# Shaping a minibinder for ocnus

The target is Janus/ocnus family ocnus, from Diptera.

Target sequence: MVDAKLDALETVNIDEGRFKYILIKVYGKEQTDGTEPSKLIVRGFTRSGFHSDIYDEVTELLQPLGLDSECLGGGKIEHRPDLKHIRIFSYSQGFGKADHYEARKLLLTKYPDYKIEVSDSDAY

Starting binder: SEDDAGLSPEERARRQAQRERRRRAQDQAMSRRFLAFIATTRSEGLREEAEQELAELRRRVAAR

All structures here are modeled, so every effect on binding is a prediction rather than a measurement.

## The faces of the binder's helices

Problem 1. What happens to binding if we go with Q26R+R60L?

Solution. Predicted binding gets much weaker, and the starting design remains the running best. In helix 1, binder Q26 hydrogen-bonds to target Y55 and packs against Y55, C71 and F95. In helix 2, binder R60 forms a salt bridge with target D56, which leucine cannot do. The variant has no reliable pose, and either mutation could be responsible.

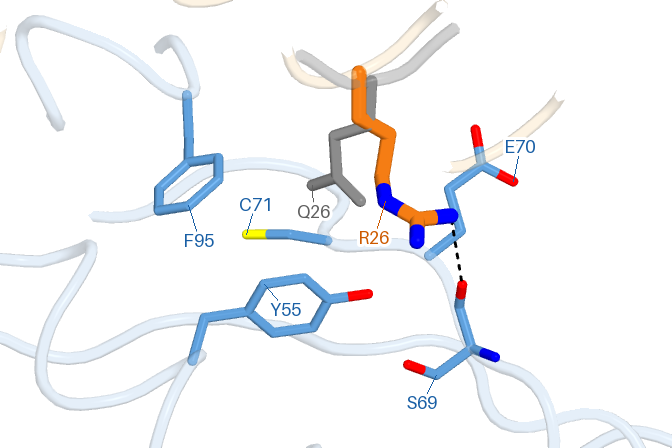
Q26R near target Y55, C71 and F95, with the old side chain gray, the new one orange and target residues blue. Only one of the repeated predictions is pictured each time, with dashes for its possible hydrogen bonds; only those that persist from model to model count as bonds in the text.

Problem 2. Would F34E+F37T hurt how this binder sticks to the target?

Solution. Yes, it is predicted to hurt badly. On helix 1, F34 rests against target Q93 and G94, and F37 against target Y91 and Q93. An acid and a small polar residue probably cover this patch poorly, and no convincing complex forms.

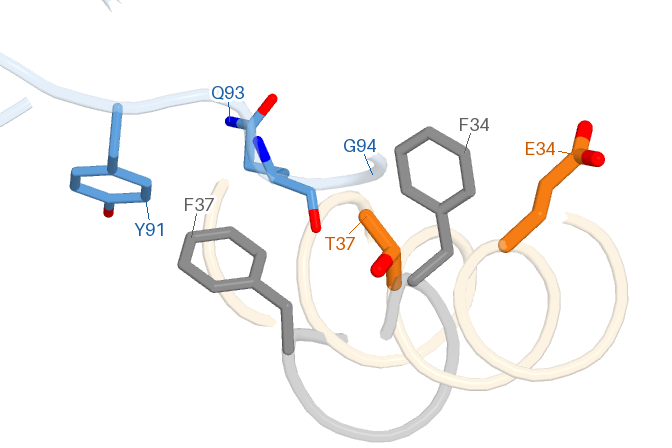
F34E+F37T overlaid on the earlier pose, beside target Y91, Q93 and G94.

Problem 3. Is the effect of R15K+E53I on affinity positive, negative, or null?

Solution. Strongly negative, by prediction. Binder R15 in helix 1 leans on target K29, and binder E53 in helix 2 on target F50. Isoleucine might seem a good partner for that ring, yet the binder's placement becomes uncertain. The contacts do not explain why.

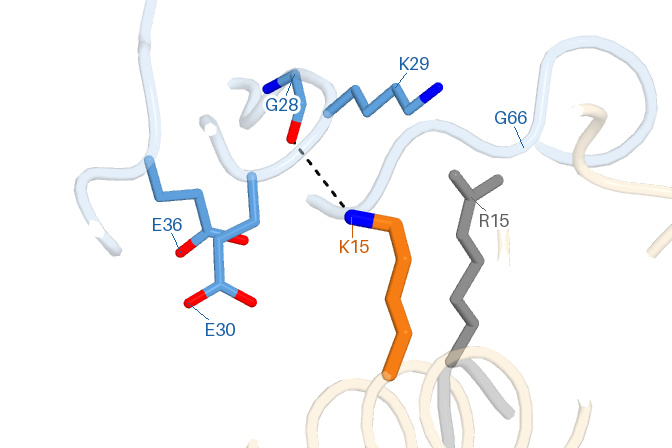
R15K near target K29, E30 and G66.

Problem 4. Would the Q26I+E49Y variant outcompete the running best for the target?

Solution. No, it is expected to lose by a wide margin. Isoleucine lacks Q26's hydrogen-bonding amide, and tyrosine lacks the charge that pairs E49, in helix 2, with target K20. Either loss might account for the unsettled pose.

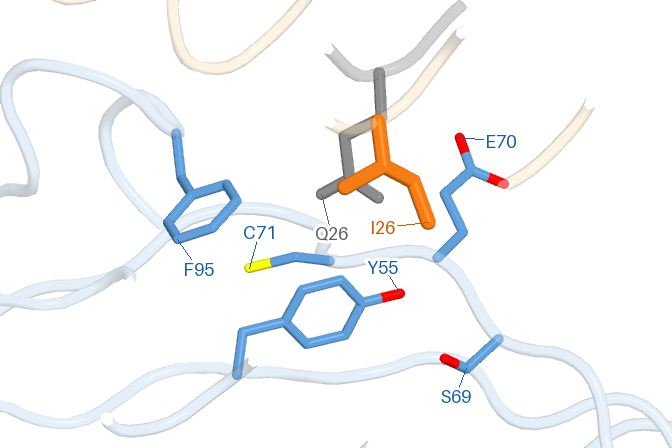
Q26I overlaid on the earlier pose, near target Y55, C71 and F95.

Problem 5. Predict the consequence of M30I+E53F for target engagement.

Solution. Probably much weaker engagement, with no dependable pose. Binder M30 in helix 1 lies against target G94 and F95, where a flexible chain may fit better than branched isoleucine. Replacing binder E53 with an aromatic ring beside target F50 could also be the cause.

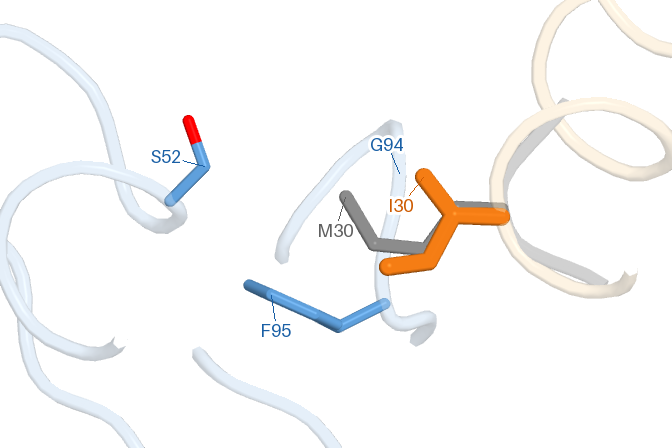
M30I beside target S52, G94 and F95.

Problem 6. What consequence does E49M+R60Q have for binding to the target?

Solution. Modeled binding becomes much weaker. Neutral side chains remove helix 2's salt bridges to target K20 and D56, and the binder no longer docks convincingly. Charge pairing seems to hold this helix, though the losses cannot be weighed separately.

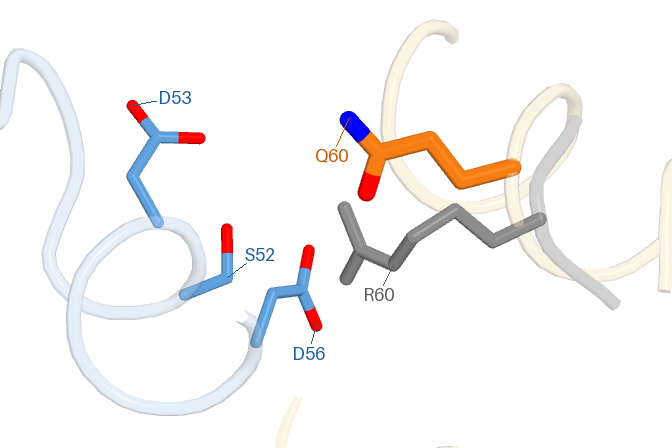
R60Q overlaid on the earlier pose, near target S52, D53 and D56.

## The N-terminal loop and the interface edges

Problem 7. What happens to binding with S1Y+D3F?

Solution. Nothing really; predicted binding is roughly unchanged, so the running best stays. In the binder's opening loop, S1 grazes target residues 63 to 66 and D3 forms a salt bridge with target K5. Neither aromatic replacement makes lasting contact, suggesting that the loop contributes little. Binder Q26 also loses its hydrogen bond to target Y55, at no evident cost.

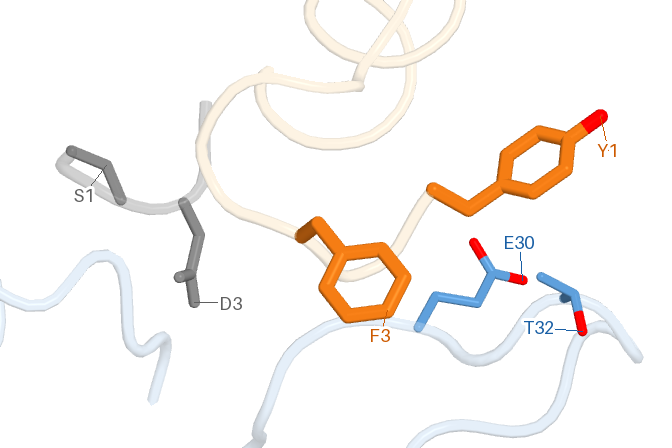
S1Y+D3F with target E30 and T32, the old binder overlaid on the new pose.

Problem 8. Would R19E+L46I hurt the binder's hold on the target?

Solution. Yes, severely, according to the prediction, and the pose becomes unreliable. Binder R19 in helix 1 packs against target D68, which could repel a glutamate. Binder L46 in helix 2 meets target Y124, where different branching might also fit poorly.

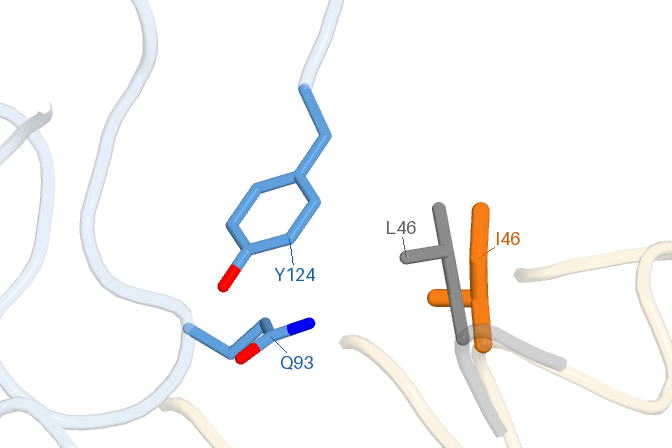
L46I overlaid on the earlier pose, near target Q93 and Y124.

Problem 9. Is the effect of Q18M on affinity positive, negative, or null?

Solution. Essentially null in the model, and the mutation is not kept. Binder Q18 in helix 1 only brushes target E36 and D68, and methionine only brushes E36. Elsewhere, binder E49 gains packing on target F50, binder E53 hydrogen-bonds to target S52, and binder E56 no longer crowds the like-charged target D53. These shifts bring no clear net benefit.

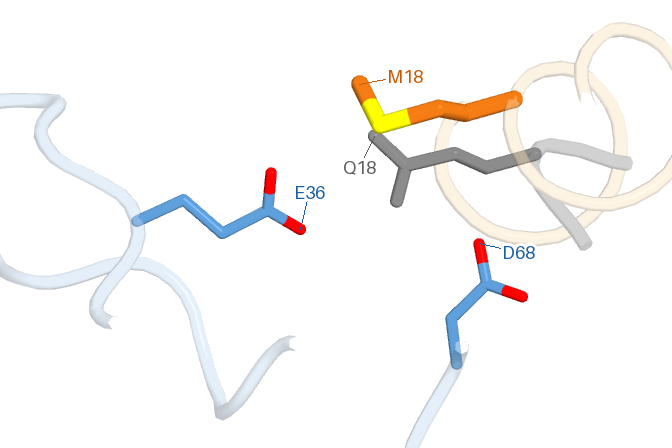
Q18M near target E36 and D68.

## Around target Y27, Y55 and D68

Problem 10. Would the E2S+R22L variant outcompete the running best?

Solution. No, it would plausibly lose heavily. Binder E2 hardly meets the target, whereas R22 in helix 1 packs against target Y27 and D68 and forms salt bridges with E36 and D68. Leucine cannot pair with those acids, making R22L the likelier reason that no clear pose emerges.

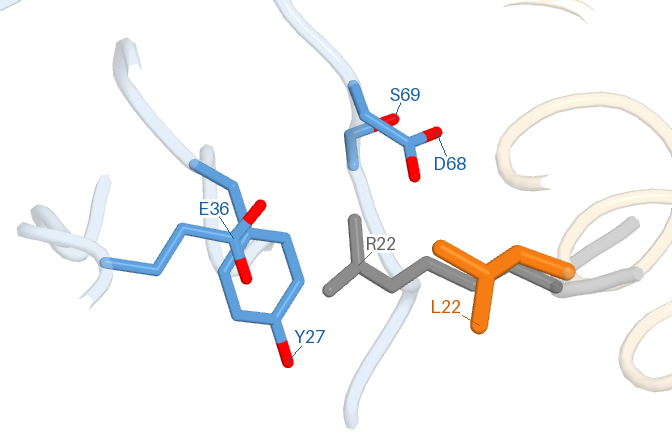
R22L overlaid on the earlier pose, among target Y27, E36 and D68.

Problem 11. Predict the consequence of R19Q+Q26K for target engagement.

Solution. Probably far weaker engagement, without a trustworthy pose. Binder position 19 loses its charge beside target D68, while position 26 gains one near target Y55 and F95. Lysine, like arginine earlier, may be a poor substitute for a neutral amide there, but it is not tested alone.

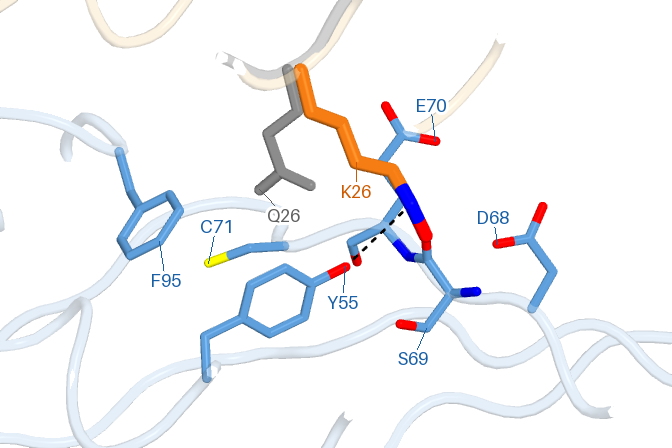
Q26K near target Y55, C71 and F95.

Problem 12. What consequence does R22K+F34K have for binding?

Solution. Predicted binding becomes far weaker, and the docking is uncertain. Lysine keeps R22's charge but lacks the broad guanidinium group that may help span target E36 and D68. At binder position 34, it puts a charge where a nonpolar ring covers target Q93 and G94.

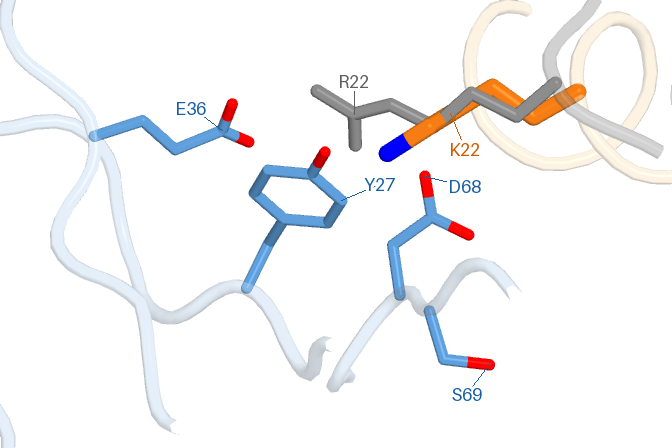
R22K overlaid on the earlier pose, among target Y27, E36 and D68.

Problem 13. What happens to binding if we go with Q26V?

Solution. It is predicted to weaken, though less drastically than in the paired Q26 variants, and again no firm pose appears. This step isolates binder position 26. Since step 7 tolerates losing the bond to target Y55, glutamine's overall fit probably matters: valine, isoleucine, lysine and arginine all lack its combination of length and neutral polarity.

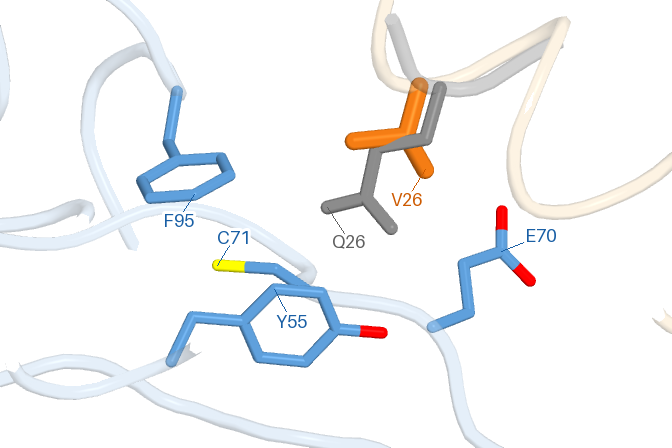
Q26V beside target Y55, E70, C71 and F95.

Problem 14. Would R22K+E53H hurt how the binder sticks?

Solution. Yes, it is expected to hurt greatly, leaving the pose unresolved. Lysine again replaces the arginine between target E36 and D68, and histidine replaces the glutamate against target F50. Both binder positions look sensitive, although neither is mutated alone.

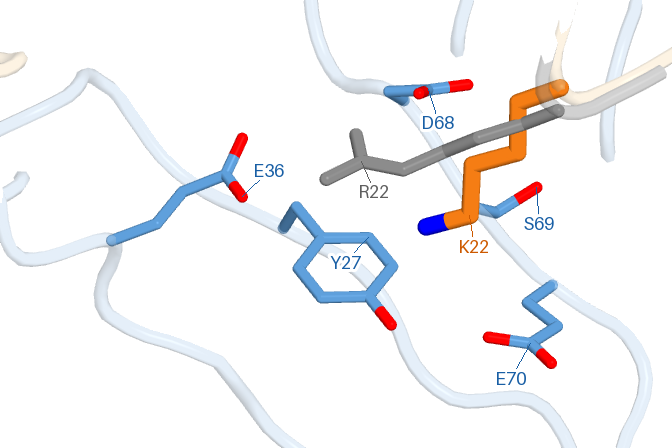
R22K overlaid on the earlier pose, near target Y27, E36, D68 and E70.

## Around target D53, D56 and G94

Problem 15. Is the effect of R19M+E56K on affinity positive, negative, or null?

Solution. Positive, as modeled, and both mutations enter the running best. Binder M19 preserves the packing against target D68, so a charge there seems unnecessary. In helix 2, E56 packs on target F50 but sits near the like-charged D53; K56 gives up that packing and forms a salt bridge with D53. Binder E53 also gains a hydrogen bond to target S52. Turning repulsion into attraction is the likeliest explanation, though R19M may contribute.

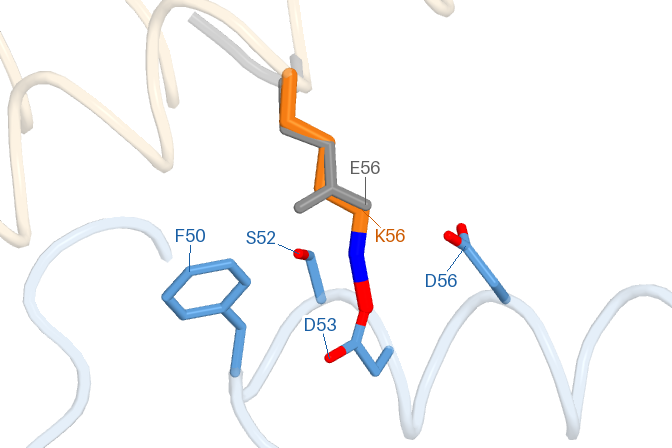
E56K near target F50, S52, D53 and D56.

Problem 16. Would the F34L variant outcompete the running best?

Solution. Yes, plausibly it would, and F34L is carried forward. Leucine packs against target Q93 and G94 just as phenylalanine does. Binder M30 and E53 now pack on target S52, and E53 hydrogen-bonds to its backbone. A smaller nonpolar side chain may let the helices seat closer, while avoiding the charges that glutamate and lysine bring to this position.

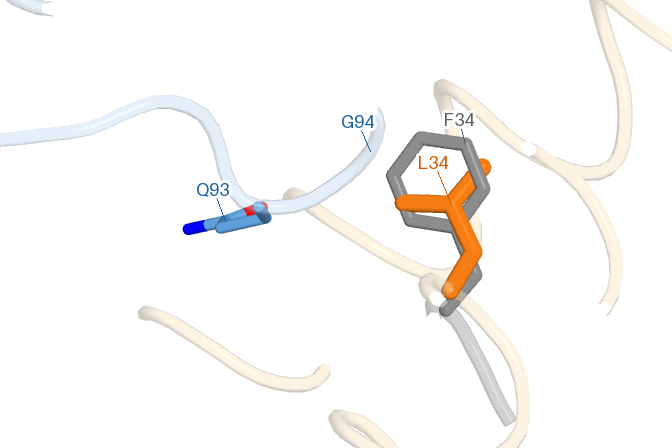
F34L against target Q93 and G94.

Problem 17. Predict the consequence of L35R+R60K for target engagement.

Solution. Probably much weaker engagement, so neither mutation is adopted in this step. Binder L35 in helix 1 has no lasting target contact, and lysine could in principle keep R60's salt bridge to target D56. The contacts do not explain why the pose becomes unreliable; arginine at 35 might disturb the binder's own fold.

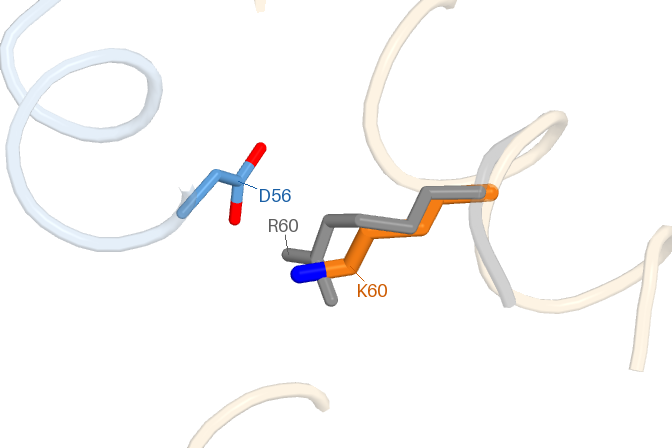
R60K overlaid on the earlier pose, near target D56.

Problem 18. What consequence does Q18T+R60K have for binding?

Solution. Predicted binding becomes stronger, and both mutations join the running best. Binder K60 keeps the salt bridge to target D56, while T18 only skims target D68. These similar contacts do not reveal which mutation helps. Lysine at 60 is evidently acceptable, which points to L35R as the trouble in step 17.

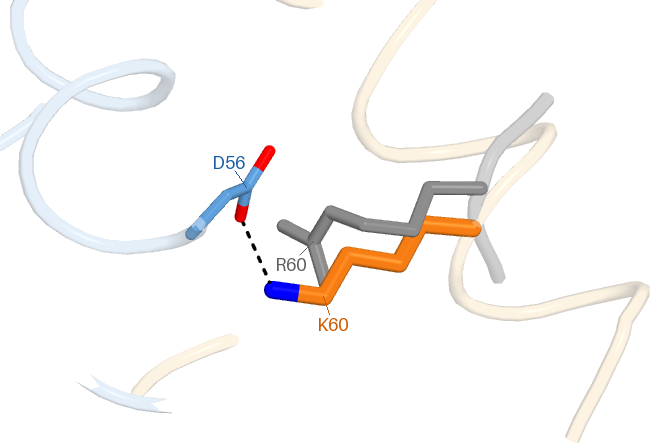
R60K beside target D56.

## What the target wants from a binder

The best design overall carries Q18T+R19M+F34L+E56K+R60K. It is predicted to bind far better than the starting design, with a confidently modeled interface.

Final binder: SEDDAGLSPEERARRQATMERRRRAQDQAMSRRLLAFIATTRSEGLREEAEQELAKLRRKVAAR

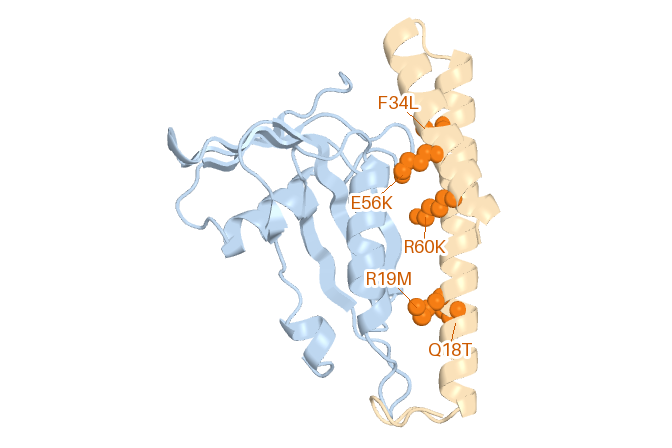
The final complex, with the target pale blue, the binder pale orange and side chains that differ from the start as orange spheres.

On binder helix 1, the predictions favor arginine at 22, between target E36 and D68, and glutamine at 26, which in the final model hydrogen-bonds to target Y55 and the backbone of S69 and C71. Binder M30, R33, L34 and F37 cover the target loop around Y91 and Q93 to G96, with leucine preferred to phenylalanine at 34. Methionine serves at 19 against target D68, and binder R15 reaches target K29 and G66.

On helix 2, they favor complementary charges: E49 for target K20, K56 for target D53 and D56, and K60 for target D56. Binder E53 packs on target F50 and hydrogen-bonds to S52, while binder L46 meets target Y124.

The predictions argue against replacing binder R22, Q26 or E53, placing a charge at 34 or arginine at 35, putting acids opposite the target's acids, and removing helix 2's salt bridges. Most of these cautions rest on paired mutations; among them, only Q26 is tested alone.